The starting design was a 74-residue minibinder against a type II haloacid dehalogenase from Pseudomonadota.

Target sequence: MLHSPKIKVLAFDISGTVVDWHSSIVQEVERLALNIDTNQFTLDWRAGYRPAMDQVLSGQQPWTSIDDIHRLILDELLVKYQISTLSEAQKNDLNFIWHRLNPWPDTVAALNQLKQDYIICTLSNGNIHLLIDLAKYAKLPWDTIFSAENFKAYKPSPKTYLGVADFLNIAPN

Starting binder: MSEVDVLVLKFSDRAESGLSFLDLVRLAVEYVDDDDDDDDDTGDVVEDDDDDDDDDDVVVELEGVEIEIWTISR

The binder's first strand paired with the target backbone from Lys8 to Asp13. Its helix covered target Ile7, Phe12 and Leu114, while its fourth strand rested against target Tyr161. All structures were computed, and each replacement's effect was inferred from the predicted interface rather than measured. Every step modified the best binder so far, called the baseline.

## Step 1

With p.Phe21Glu, p.Arg26Gln and p.Asp54Leu, predicted binding was essentially unchanged. Binder Glu21 gave up the ring's hydrophobic contacts with target Phe12, Leu111 and Leu114, and hydrogen-bonded to target Thr107 beside the like-charged Asp106. New polar bonds may have compensated, but the starting design remained the baseline.

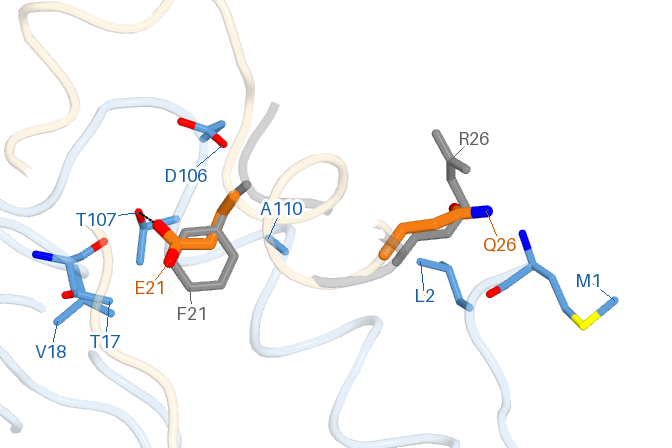
Replacements p.Phe21Glu and p.Arg26Gln (old side chains gray, new orange) with target Leu2, Asp106 and Thr107 (blue). Each close-up shows one of several predicted models, with close polar atoms joined by dashes; the discussion ignores those that don't recur across predictions.

## Step 2

The replacements p.Val4Asn, p.Val6Ala and p.Asp54Glu made little difference to predicted binding. On the binder's first strand, the smaller Ala6 still reached target Val9, and nearby Asn4 settled against target Lys8.

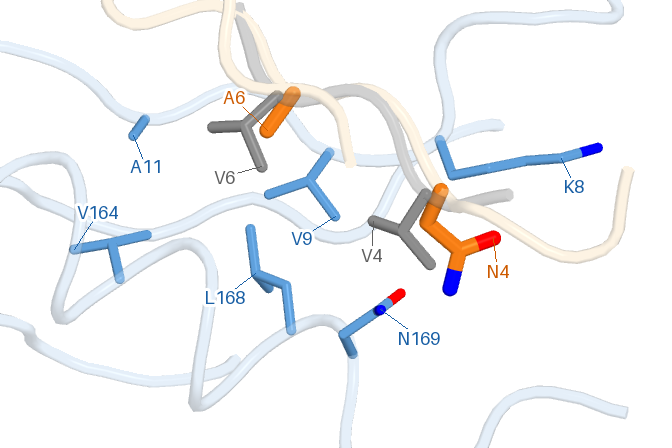
Replacements p.Val6Ala and p.Val4Asn with target Lys8 and Val9.

## Step 3

Together, p.Leu7Lys, p.Lys10Gln and p.Phe11Leu were predicted to weaken binding. Binder Lys7 preserved the strand pairing but lost target Ile7, a hydrophobic neighbor probably ill suited to a charged side chain. The other two positions kept their contacts.

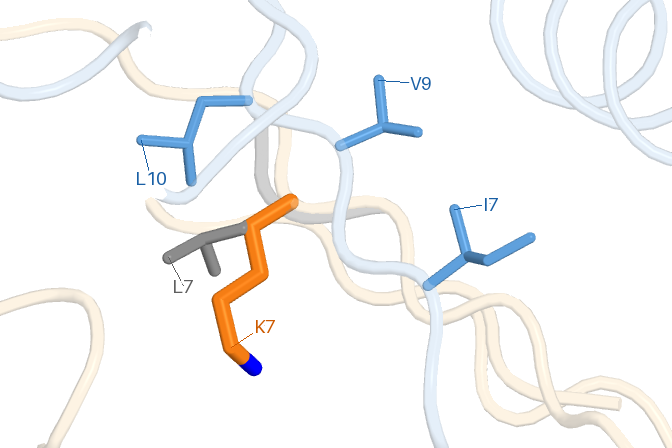
Replacement p.Leu7Lys beside target Ile7, Val9 and Leu10.

## Step 4

A design carrying p.Glu3Gly, p.Asp52Asn and p.Asp55Leu was predicted to bind better and became the baseline. On the binder's third strand, Asp55 had only grazed the target, whereas leucine lay against target Pro158 and Tyr161. Matching these rings with a nonpolar side chain plausibly helped, although all three replacements also removed negative charge.

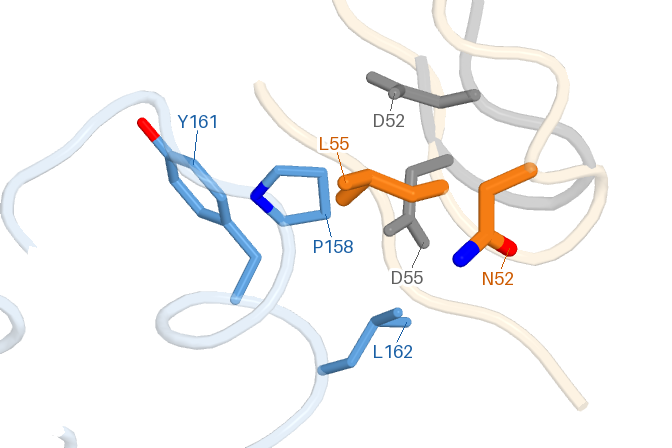
Replacements p.Asp55Leu and p.Asp52Asn with target Pro158, Tyr161 and Leu162.

## Step 5

Combining p.Leu9Tyr, p.Phe11Tyr and p.Asp33Val was predicted to weaken binding greatly. Both tyrosines kept their backbone hydrogen bonds and added contact with target Thr17, while binder Arg74 left target Ala165. These contacts did not explain so large a decline.

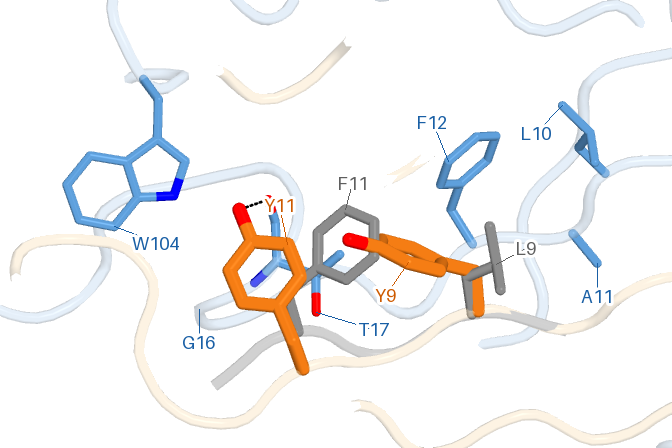
Replacements p.Leu9Tyr and p.Phe11Tyr near target Phe12 and Thr17.

## Step 6

The variant with p.Asp5Val, p.Val8Pro and p.Asp50Glu was predicted to bind far worse. Binder position 8 lost target Ala11, Leu123 and Tyr161, and position 5 paired with target Ala11 instead of Lys6 and Lys8. Proline lacks an amide hydrogen and fits strands poorly, so it may have forced this slip in register.

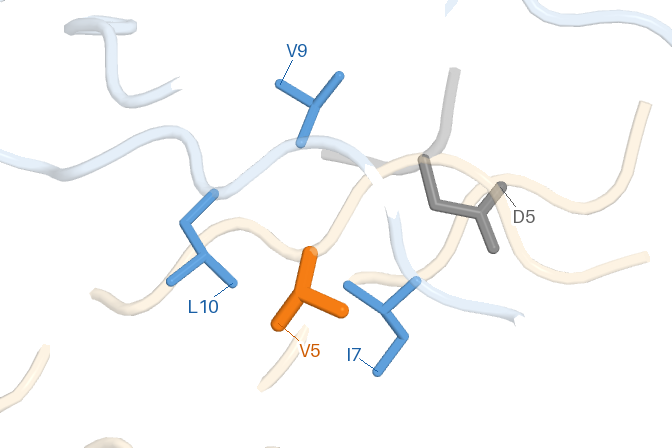
Replacement p.Asp5Val near target Ile7, Val9 and Leu10, with the old binder overlaid on the new pose.

## Step 7

Introducing p.Phe11Ser, p.Ser20Thr and p.Asp54Arg was predicted to strengthen binding, and all three joined the baseline. Binder Ser11 kept the backbone hydrogen bond to target Thr17 without the ring's packing. Binder Thr20 only brushed target Asp106, and Arg54 had no lasting partner, so the contacts left the gain unexplained.

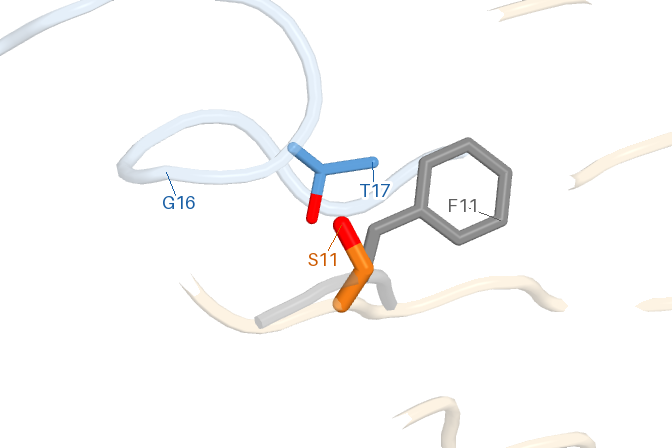
Replacement p.Phe11Ser beside target Gly16 and Thr17.

## Step 8

After p.Asp13Ile, p.Asp33Glu and p.Asp34Asn, the design was predicted to bind about as well as the baseline. In the binder's loop, Ile13 removed a like-charge pairing with target Asp20 and bonded to target Gly16's backbone. Binder Arg14, however, lost its salt bridge to target Asp106, perhaps cancelling the benefit.

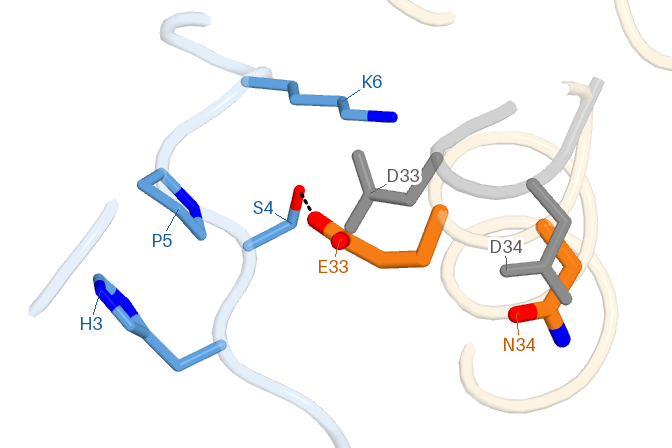
Replacements p.Asp33Glu and p.Asp34Asn near target Ser4 and Lys6.

## Step 9

The set p.Leu9Ile, p.Asp13Thr and p.Ile72Thr left predicted binding roughly level. Binder Ile9, as large and nonpolar as leucine, retained the strand pairing and target Phe12. Binder Thr72, branched like isoleucine, still met target Tyr161 and Ala165.

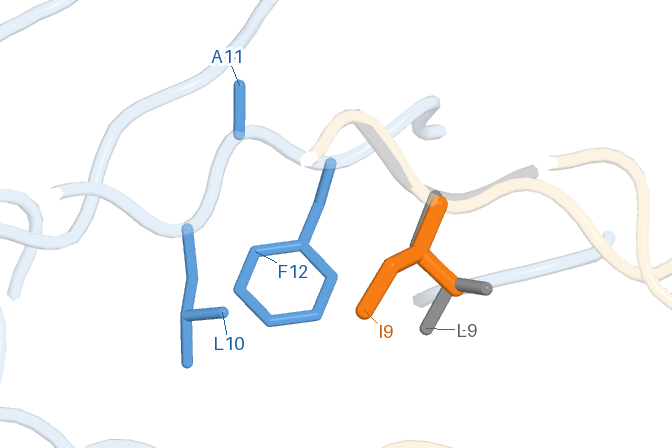
Replacement p.Leu9Ile with target Leu10, Ala11 and Phe12.

## Step 10

With p.Leu9Met, p.Ser11Arg and p.Val32Ala, the binder was predicted to bind worse. Its Met9 still touched target Phe12, and Arg11 added contact with target Thr17, but Ala32 on the helix scarcely reached target Ile7. Lost hydrophobic cover or renewed bulk at position 11 could have contributed.

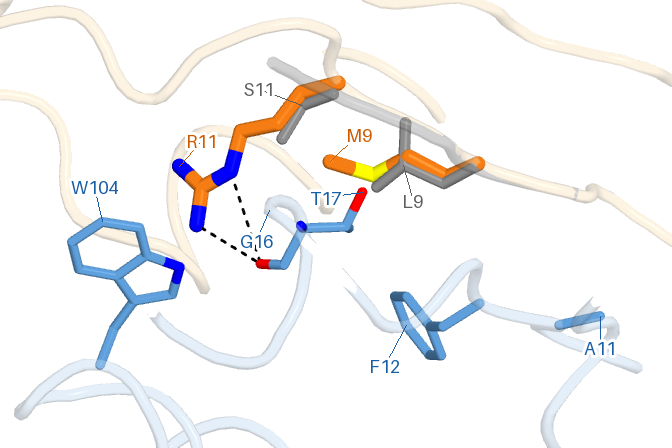
Replacements p.Leu9Met and p.Ser11Arg near target Phe12 and Thr17.

## Step 11

Making p.Arg14Pro, p.Arg26Lys and p.Trp70Val had no clear effect on predicted binding. Binder Pro14 stayed against target Trp104 but lost arginine's bonds to Asp106 and Thr107, and binder Val70 still touched target Tyr161. New contacts from binder Thr20 and Leu22 to target Asp106 may have compensated.

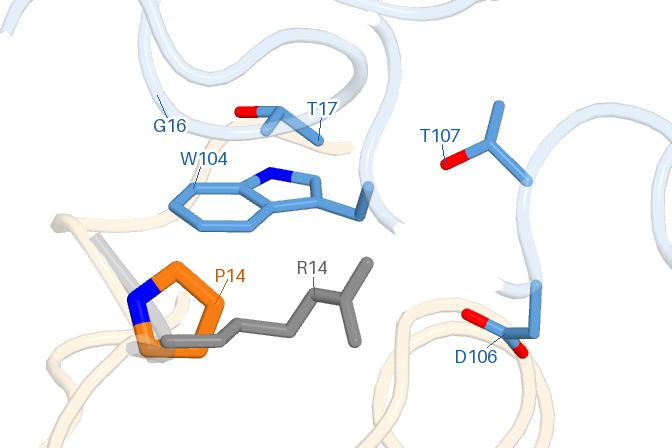
Replacement p.Arg14Pro with target Trp104, Asp106 and Thr107.

## Step 12

The combination of p.Lys10Tyr, p.Arg14Leu and p.Arg26Lys was predicted to weaken binding. Binder Leu14 lost the salt bridge to target Asp106, but so had proline, making that an insufficient explanation. Binder Tyr10 still met target Asp13, though without lysine's complementary charge, which may have mattered.

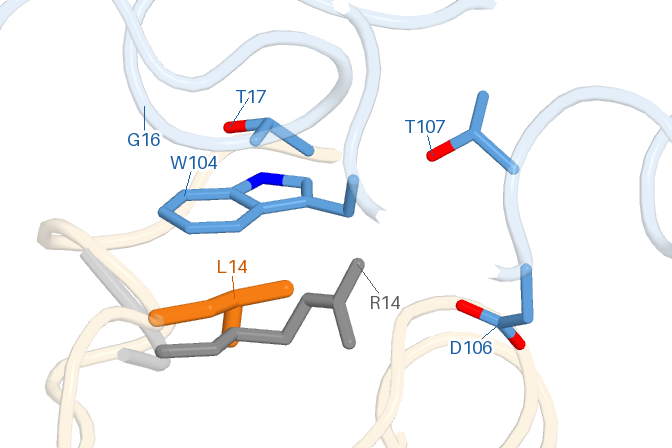
Replacement p.Arg14Leu with target Trp104, Asp106 and Thr107.

## Step 13

A binder bearing p.Leu7Tyr, p.Leu22Ala and p.Arg26Ala was predicted to bind worse. Its Tyr7 lost target Ile7, and the shortened helix side chains released target Ala110, Leu114, Met1 and Leu2. The binder shifted position, possibly because strand and helix lost support together.

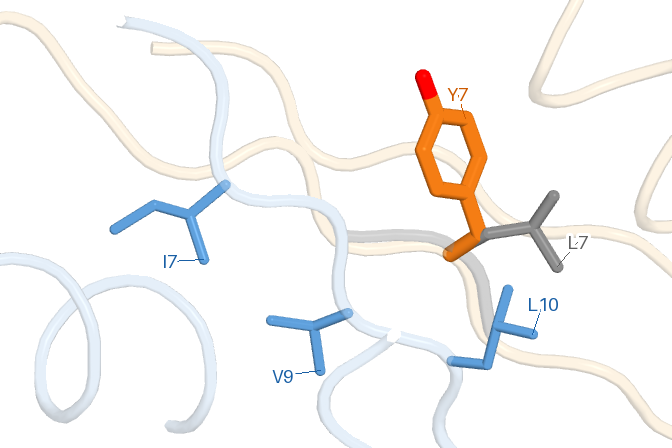
Replacement p.Leu7Tyr beside target Ile7, Val9 and Leu10.

## Step 14

The replacements p.Leu7Gly, p.Lys10Tyr and p.Ile72Val were predicted to weaken binding sharply. Binder Gly7 kept its backbone bonds but had no side chain to cover target Ile7 and Leu10, whereas Val72 retained its partners. This suggested that strand pairing needed side-chain packing alongside it.

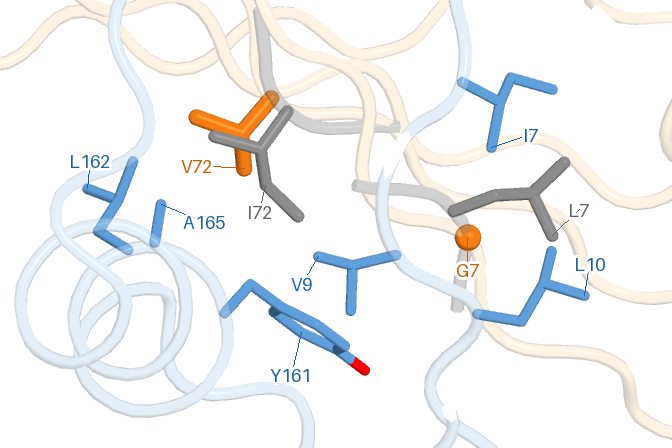
Replacements p.Leu7Gly and p.Ile72Val with target Ile7, Leu10 and Tyr161.

## Step 15

With p.Ala15Met, p.Phe21Met and p.Ile72Gly, the design was predicted to bind much worse. Binder Gly72 lost target Tyr161 and Ala165, while Met21 no longer reached target Thr17 or Leu114. Thinning two hydrophobic patches at once was a likely cause.

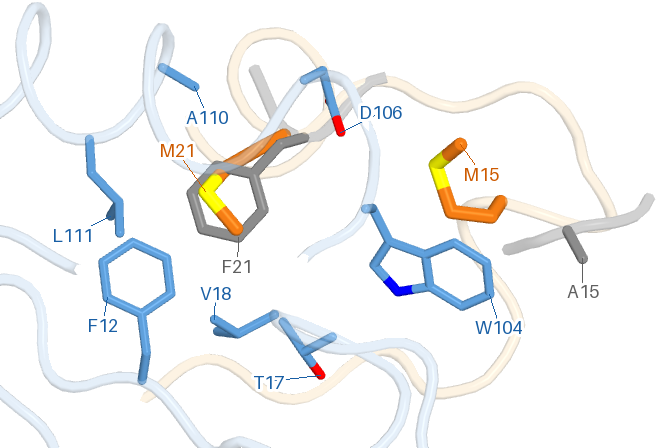
Replacements p.Phe21Met and p.Ala15Met near target Phe12, Trp104 and Leu111.

## Step 16

Together, p.Leu7Met, p.Ala15Leu and p.Phe21Tyr were predicted to weaken binding severely. Binder Met7 and Leu15 kept their partners, but Tyr21 lost target Thr17, Val18, Leu111 and Leu114. Its hydroxyl may have fitted poorly, though glutamate's earlier tolerance argued against polarity alone. Extra bulk at binder position 15, shared with step 15, was another possibility.

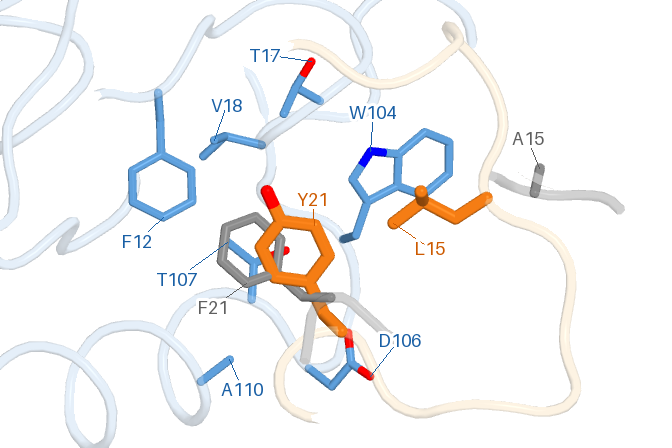
Replacements p.Phe21Tyr and p.Ala15Leu near target Phe12, Val18 and Trp104.

## Step 17

The variant carrying p.Leu7Tyr, p.Asp51Glu and p.Leu55Phe was predicted to bind far worse. Binder Tyr7 again lost target Ile7, while target Tyr161 lost both its packing with binder position 55 and its hydrogen bond to binder Trp70. Rigid rings seemed to fit less well than the leucines, though neither was tested alone.

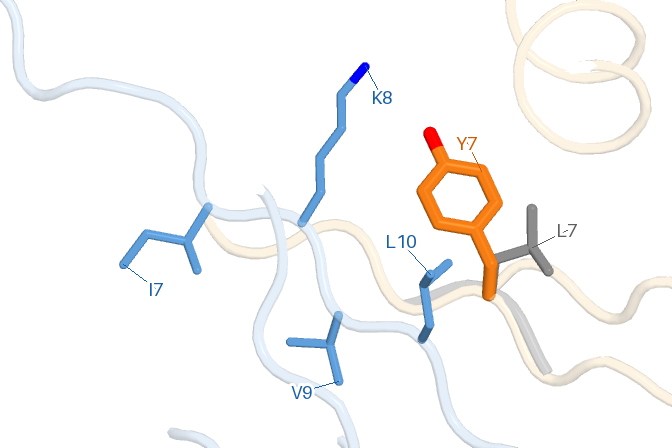
Replacement p.Leu7Tyr with target Ile7, Lys8 and Leu10.

## What the target favored

The best design came from step 7 and was predicted to bind far better than the start, with a confidently modelled interface. It carried p.Glu3Gly, p.Phe11Ser, p.Ser20Thr, p.Asp52Asn, p.Asp54Arg and p.Asp55Leu.

Final binder: MSGVDVLVLKSSDRAESGLTFLDLVRLAVEYVDDDDDDDDDTGDVVEDDDDNDRLDDVVVELEGVEIEIWTISR

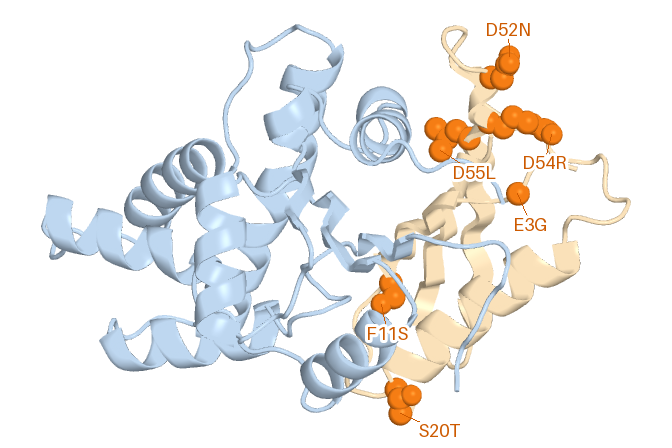
The final complex, with the target pale blue, the binder pale orange and the replaced side chains as orange spheres.

The predictions favored a regular, proline-free strand at binder positions 5 to 9, paired with the target backbone and lined with aliphatic side chains. Binder Leu7 covered target Ile7 and Leu10, Val8 met target Leu123 and Tyr161, and leucine or isoleucine at position 9 suited target Phe12. Every step replacing binder Leu7 fared worse, although always with other replacements present.

Around target Tyr161, the predictions preferred binder Leu55 to aspartate or phenylalanine, and a branched side chain to glycine at position 72. On the binder's helix, Phe21, Leu22 and Val32 supplied hydrophobic cover, although a design with Glu21 held level. Small residues were favored at binder positions 11 and 15, while the Arg14 salt bridge appeared dispensable. The main things to avoid were aromatic rings at binder positions 7, 9 and 55, and trimming positions 7, 22, 32 or 72 to alanine or glycine.